User: The target is a putative bacterial acetyltransferase, and the binder is a 92-residue minibinder.

Target sequence: MTIEKTIANPASIDRATAEDAPRLFEVWEASVRATHDFLSEEAIATLVPLVRELLGTFTPLYCLRDAAGAPYAFIGVADGNIEMLFVHPARRGTGAGRTLTAFAIGTLGATKVDVNEQNGQAAGFYARMGFRQAGRSERDPFGHPYPILHLELP

Starting binder: MTKEEALILLRLIMGVLERRDETGEDEVDVDEIKEELMEENEDEDPELYREVAKQLKKELKKLGKSAKKIRKYLEKLTQKLAKIVFYVYNMF

A model of the two together, with the target as the first chain:
Amino acid sequence: MTIEKTIANPASIDRATAEDAPRLFEVWEASVRATHDFLSEEAIATLVPLVRELLGTFTPLYCLRDAAGAPYAFIGVADGNIEMLFVHPARRGTGAGRTLTAFAIGTLGATKVDVNEQNGQAAGFYARMGFRQAGRSERDPFGHPYPILHLELP
Amino acid sequence: MTKEEALILLRLIMGVLERRDETGEDEVDVDEIKEELMEENEDEDPELYREVAKQLKKELKKLGKSAKKIRKYLEKLTQKLAKIVFYVYNMF
């Protein structure tokens, strides 16, 4: 067994506190910049204040922490829906997303997640976790023409 | 709703929830929170704060004085805003 299994142990998942908000924002920003190269700097900049405020408002958030205690991945669930999942790019490929998603399903009772149709990587990930498409919206919640897939566990 | 409106709304929601938690009171003065936020954010559009606060007050008035209904509404509104922010840009 590798060090990665110890890091992914459910006992290492804990609830984020208000003190974690700046680090959670860093995880979000690094993740977006590493995986959304099609977003302009202007598009990211307009999201920054929204994300900062939202990460300070949304509760509960659960996270994985490195040896120094700093979050490197986090997940938020509300009403059975996974609302957010982010993994710092330095920790991609370590099973962090799978660990947090399994926790959301098994401990938090998550059964649903919504993903942008154009985000094939995320859609593929949730399909491998057992989610299947249950619906589709043509427009995002802002009304822009970015289709949303509504995924559910059977 | 615009991203600027969503940001102001999130700040107001947080202010209402925090004020209720601190005081335990059922009624919270949204205008007081709005004024505090406007002072903290002097370079932002004050008319936008007034319009968003006005809309929030209108919705809260429909709920009456039920602390549980108000909290549930604000939590749902926060969840709706989270969907807006993370649907299009949800990272994995």

What is the site like?

Advisor: It combines a hydrophobic surface, including target L50, L54, F58 and F86, with the acidic E53, D79 and E83 and a loop carrying P141 and F142. The binder covers it with helix 1, helix 4 and its C-terminal tail. All structures and binding effects described here are computed, not measured.

User: Binder K83, in helix 4, lies against target E83 and forms a salt bridge with it. Does K83V make this a weaker binder in the predictions?

Advisor: Yes, predicted binding is weaker, so the starting design remains the template, the best design so far. The mutant has no reliable pose, but valine is uncharged, so losing the salt bridge is a likely cause.

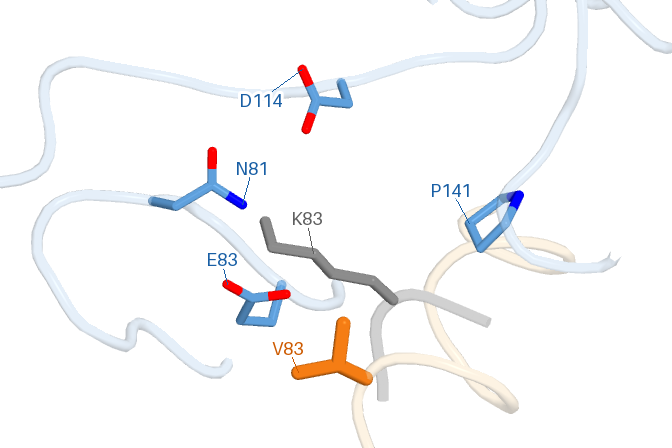
K83V is shown with the old side chain gray, the new one orange, and target N81, E83, D114 and P141 blue. Throughout, dashed lines are the polar contacts of just the one model drawn; the text goes by what most predictions agree on, which may be fewer bonds.

User: Binder Y87, in helix 4, contacts target D114, P141, I148 and H150, while tail residue N90 only grazes the strand around target L85. Does Y87H/N90G strengthen or weaken the modelled complex?

Advisor: It strengthens the modelled complex and becomes the template. H87 meets target D140, P141 and I148, and G90 forms a backbone hydrogen bond with target L85. Glycine may let the tail settle closer, though neither mutation is isolated.

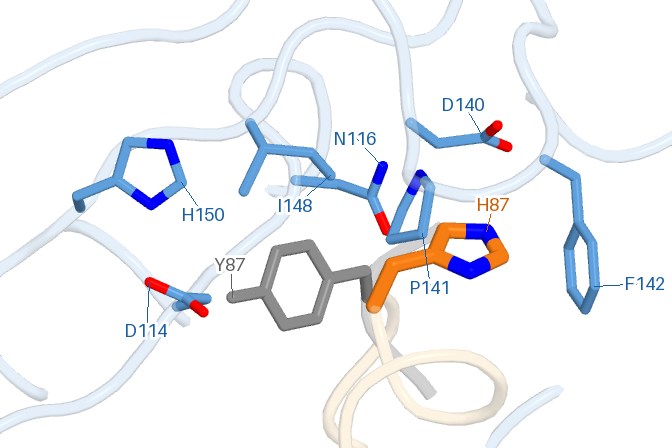
Y87H is shown with target D114, D140, P141, I148 and H150.

User: Binder V85, in helix 4, rests on target L50 and L54. In your view, does V85I push predicted affinity up or down?

Advisor: Predicted affinity goes down, and the template keeps valine. The mutant cannot be placed with confidence, so contacts do not explain the loss.

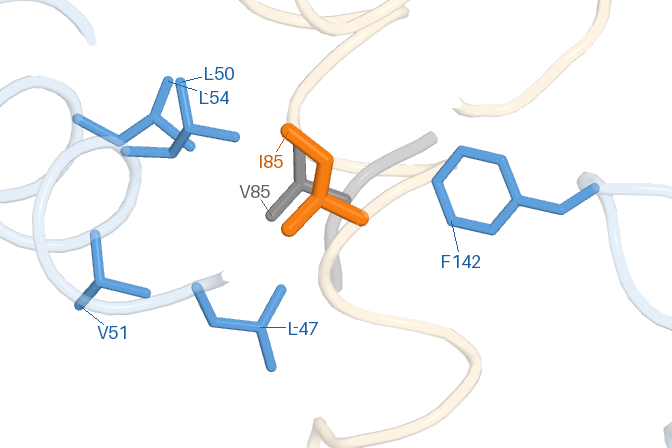
V85I is shown among target L47, L50, V51, L54 and F142.

User: Binder L7, in helix 1, touches target P49 and L50, and binder E75, in helix 4, touches target T59. Tell me whether L7V/E75L improves computed affinity.

Advisor: No, computed affinity drops sharply, and neither mutation is kept. No dependable pose emerges. Valine may be too short to reach the target helix, but E75L could also be responsible.

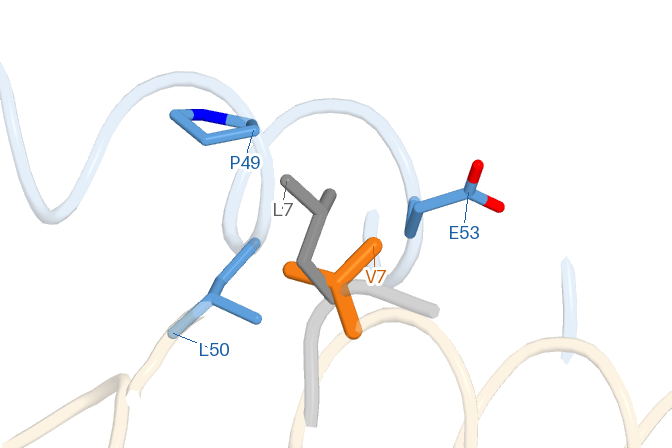
L7V is shown facing target P49, L50 and E53.

User: Binder I84, in helix 4, sits against target P141 and F142, while tail residue Y89 brushes target H36 and V115, among others. Determine whether I84Y/Y89P retains, exceeds or falls short of the template's predicted binding.

Advisor: It is predicted to fall short, so the template stands. Its pose is uncertain. Tyrosine might crowd the target loop, or proline might restrict the tail's backbone.

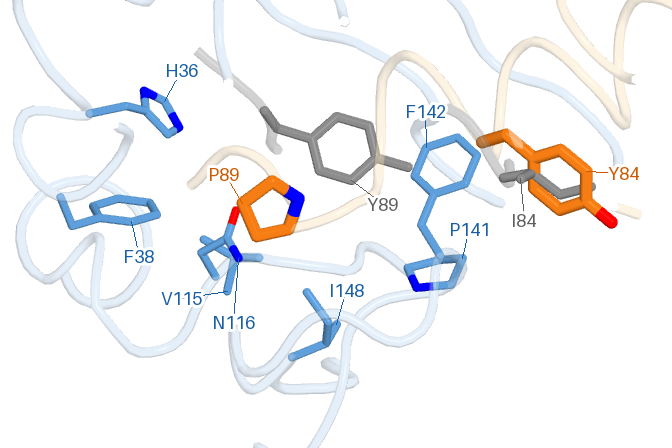
I84Y/Y89P is overlaid on the template's pose, with target H36, V115, P141 and F142.

User: Binder M14, in helix 1, contacts target G56 and T57. Is M14R expected to make the binder weaker?

Advisor: No, it is expected to bind more strongly, and it becomes the template. R14 forms a salt bridge with target E53, which plausibly outweighs the tail's loss of the G90 hydrogen bond and F92 packing at target L85.

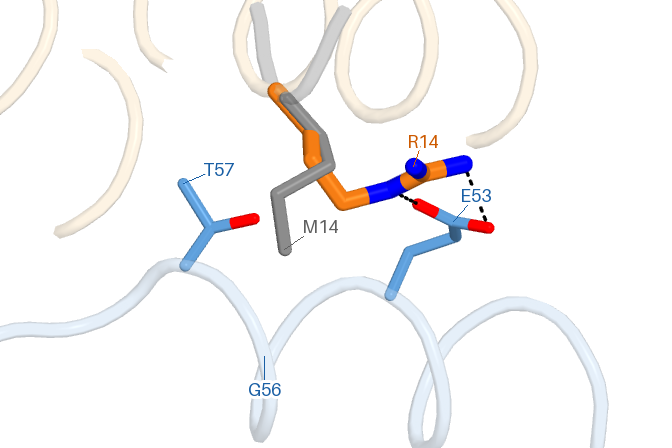
M14R is shown beside target E53, G56 and T57.

User: In helix 1, binder K3 touches target L50 and F142, and binder R11 touches target E53. Does K3Y/R11S strengthen or weaken the predicted complex?

Advisor: It weakens the predicted complex and is set aside. Y3 keeps both contacts and adds target T46, but S11 hardly reaches target E53. Removing a positive charge near that glutamate may be the cost, although the two effects cannot be separated.

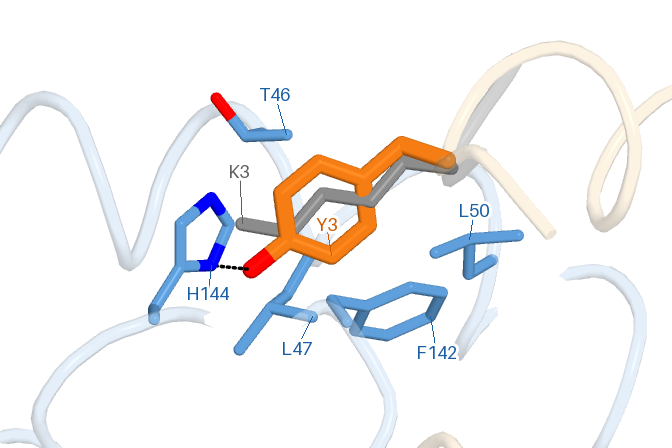
K3Y is shown with target T46, L47, L50 and F142.

User: In the tail, binder V88 contacts target D140, and binder F92 shares a backbone hydrogen bond with target L85. Would you expect V88M/F92Q to move affinity up or down?

Advisor: Up, by prediction, and both mutations join the template. M88 reaches target L47 and F142 as well as D140, Q92 makes only glancing contacts, and binder H87 gains a hydrogen bond to target D114. Methionine's longer hydrophobic reach may help, but the gain belongs to the pair.

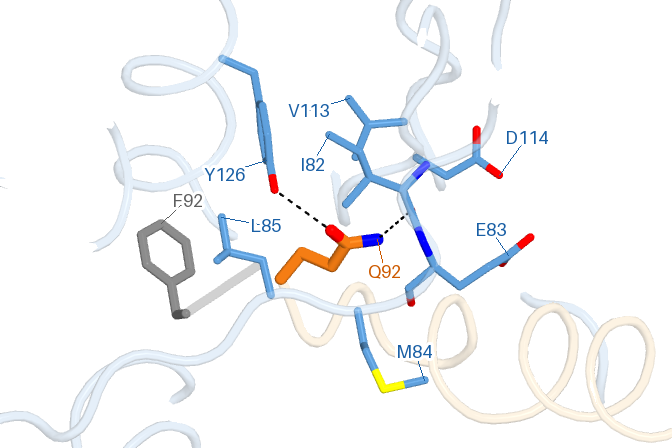
F92Q is shown with the old binder overlaid on the new pose, near target E83, M84, L85 and Y126.

User: Binder G90 now skims target residues including V115 and N119, while binder M91 nestles against target W28, L47 and F86. Does G90N/M91L improve predicted affinity?

Advisor: No, predicted affinity drops, and the template is unchanged. N90 makes little contact, L91 meets target H36 and F86, and binder M88 loses target L47 and D140. The pair seems to unsettle the tail's packing.

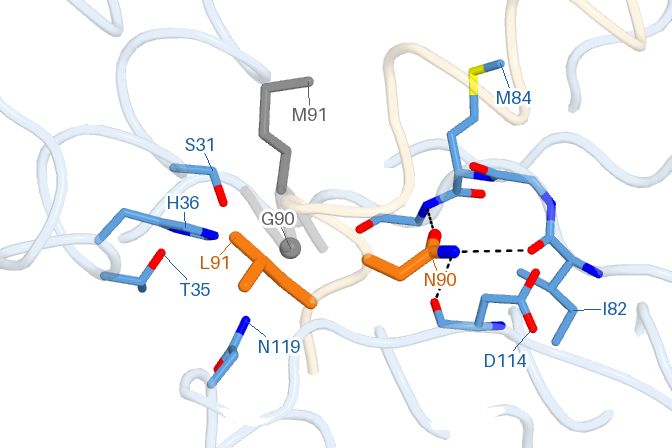
G90N/M91L is shown with the old binder overlaid on the new pose, near target H36, M84, L85 and N119.

User: Binder F86, in helix 4, sits among target V51, L54, M84 and F86, and binder M88 touches target L47, D140 and F142. Does F86R/M88W retain, exceed or fall short of the template's computed binding?

Advisor: Its computed binding falls far short, and it is dropped. The pose shifts: R86 contacts target D114 and forms a salt bridge with target E83, while W88 hardly engages. Binder I84 loses target P141, and binder H87 loses target D114. A charge probably suits the hydrophobic pocket poorly, though tryptophan's bulk may contribute.

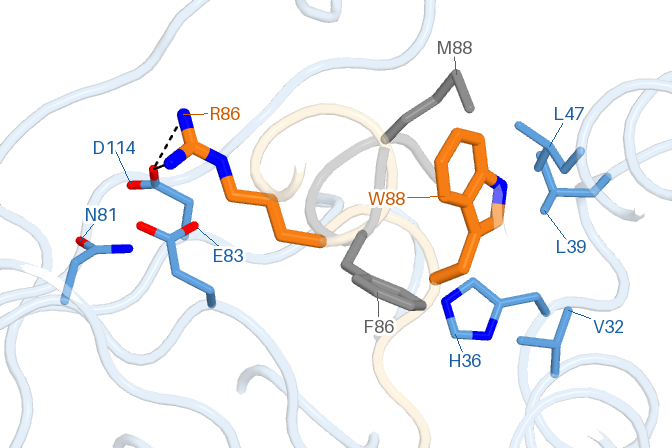
F86R/M88W is shown with the old binder overlaid on the new pose, near target H36, L47, E83 and D114.

User: With binder F86 in that same pocket, does F86L make a weaker binder in the model?

Advisor: No, modelled binding is about the same, and the template keeps phenylalanine. L86 loses target V51 but still touches target L54, M84 and F86, while several contacts shift elsewhere. A smaller hydrophobic side chain apparently suffices.

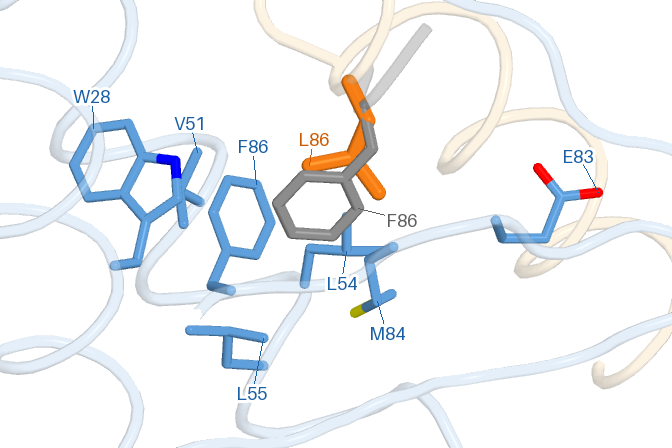
F86L is shown among target V51, L54, M84 and F86.

User: Binder V85 still rests on target L50 and L54. On the present template, does V85I strengthen or weaken the modelled complex?

Advisor: It is predicted to strengthen it and is carried forward. I85 touches the same two leucines, perhaps filling the space more fully, while binder K3 loses target L50. This mutation did worse before M14R and V88M/F92Q, so the value of the extra carbon seems to depend on its surroundings.

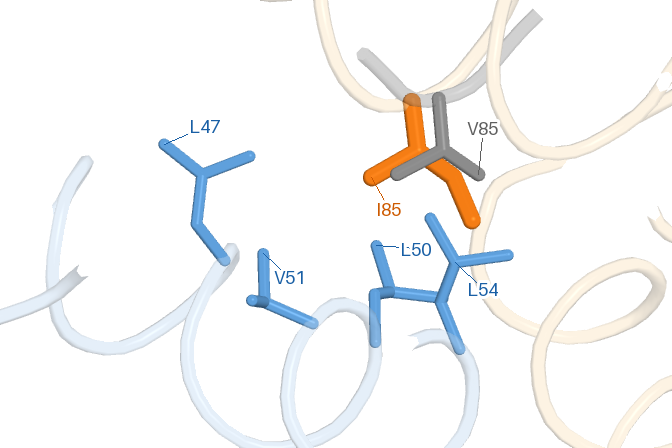
V85I is shown with target L47, L50, V51 and L54.

User: Binder K3 now lies against target T46. Do you expect K3P to push affinity up or down?

Advisor: Predicted affinity goes up, and P3 enters the template. It still touches target T46, so contacts do not explain the gain. Proline is often well tolerated in a helix's first turn and may steady the start of helix 1.

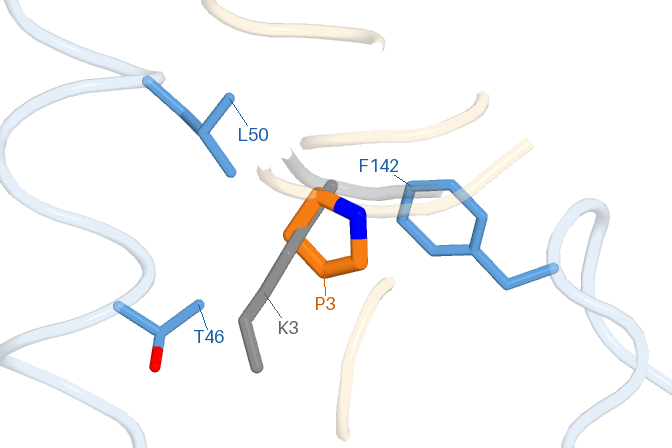
K3P is shown near target T46, L50 and F142.

User: Binder M91 now contacts target W28, V32 and L47. Tell me whether M91L alone improves computed affinity.

Advisor: No, computed affinity is roughly steady, and methionine stays. L91 trades target W28 for H36 and adds hydrogen bonds, through its backbone, to target H36 and N116. Either hydrophobic residue seems acceptable, which points toward G90N in the earlier pair's loss, although the template has since changed.

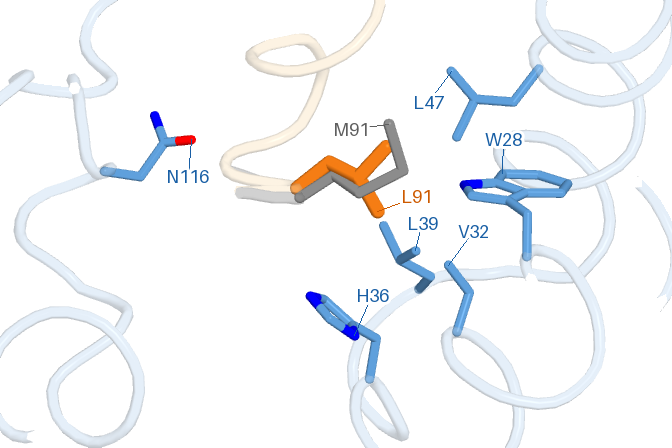
M91L is shown with target W28, V32, H36, L47 and N116.

User: Binder R11 leans on target E53, and binder F86 on target V51, L54, M84 and F86. Determine whether R11K/F86W retains, exceeds or falls short of the template's predicted binding.

Advisor: It roughly retains the predicted binding, so the template stands. K11 still meets target E53. W86 keeps the pocket contacts and adds target W28 and a hydrogen bond to the backbone of target E83, without a net gain for the pair. Preserving charge at one position and aromatic character at the other probably explains the tolerance.

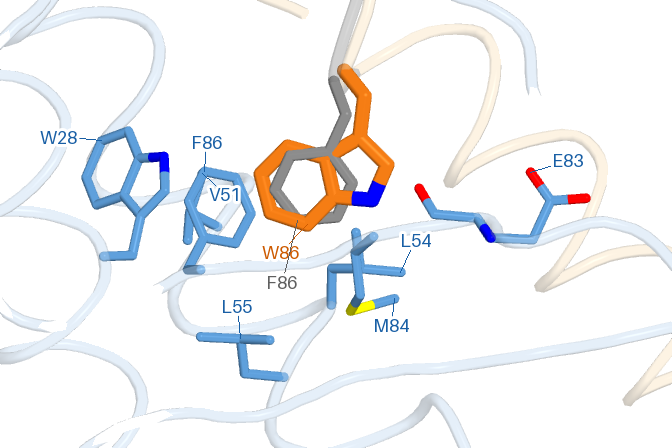
F86W is shown among target W28, V51, L54, E83, M84 and F86.

User: Binder G90 only brushes target F38, N116, Q118 and Y146. Is G90I predicted to make a weaker binder?

Advisor: Yes, it is predicted to be weaker, so glycine stays. I90 gains packing against target H36 and F38, but binder H87 loses target I148, binder M88 loses target L50, and binder R14 loses a hydrogen bond to target G56. A side chain here may force adjustments that cost more than it adds.

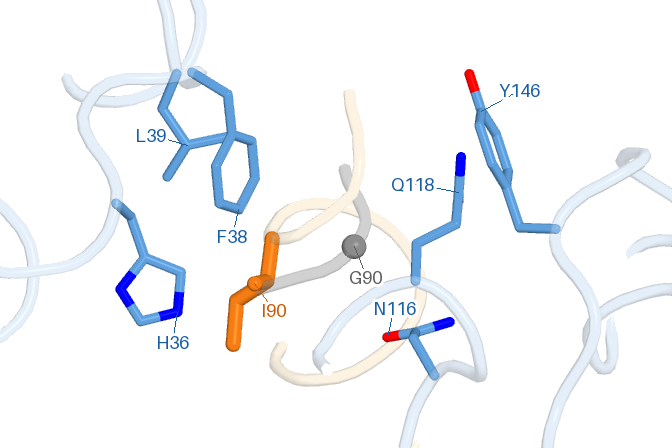
G90I is shown near target H36, F38, N116, Q118 and Y146.

User: Binder L10, in helix 1, touches target E53 and L54. Does L10I strengthen or weaken the modelled complex?

Advisor: It does neither appreciably in the model, and leucine stays. I10 touches the same residues, as seems reasonable for a hydrophobic side chain of equal size.

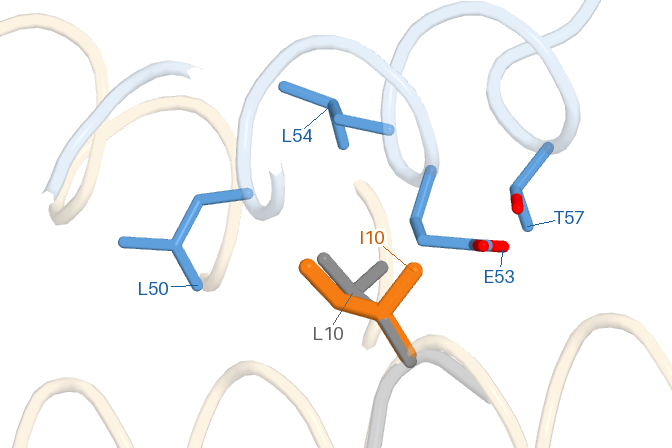
L10I is shown facing target L50, E53, L54 and T57.

User: Which design is best overall?

Advisor: The one carrying K3P/M14R/V85I/Y87H/V88M/N90G/F92Q. Its predicted binding is far better than the starting design's, and its interface is modelled with confidence.

Final binder: MTPEEALILLRLIRGVLERRDETGEDEVDVDEIKEELMEENEDEDPELYREVAKQLKKELKKLGKSAKKIRKYLEKLTQKLAKIIFHMYGMQ

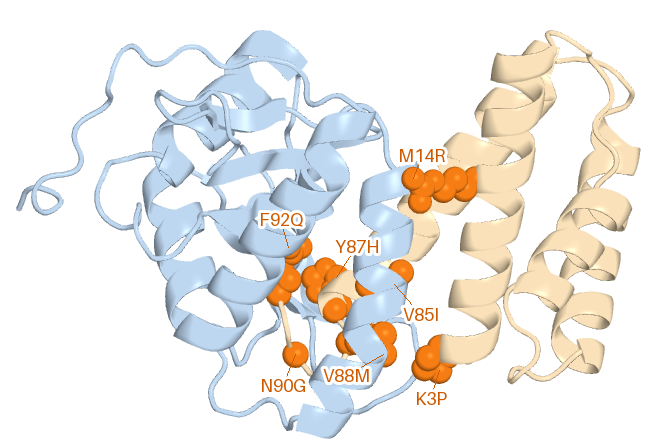
The whole final complex is shown with the target pale blue, the binder pale orange, and side chains that differ from the start as orange spheres.

User: What does this target want from a binder?

Advisor: The predictions favor a hydrophobic center flanked by positive charges. In helix 4, binder I85 covers target L50 and L54, though isoleucine beats valine only in the later template, and binder I84 covers target P141 and F142. Binder position 86 fills the pocket around target L54, M84 and F86, where phenylalanine, leucine and, alongside R11K, tryptophan fare alike. At the edges, binder K83 pairs with target E83 and D114, and binder R14 with target E53.

In helix 1, they favor proline at 3 and are consistent with leucine at 7, leucine or isoleucine at 10, and a basic residue at 11. The favored tail has a flexible G90, with hydrophobic M88, Y89 and M91 around target L47, while binder H87 and Q92 hydrogen-bond to target N116.

They disfavor valine at binder position 83 and bulk at 90. The largest predicted losses come with L7V/E75L and F86R/M88W, and K3Y/R11S and I84Y/Y89P also lose ground. Those pairs leave individual blame uncertain, but they suggest avoiding shortened contact residues at 7 and 11, a stiffened tail, and charge in the hydrophobic pocket.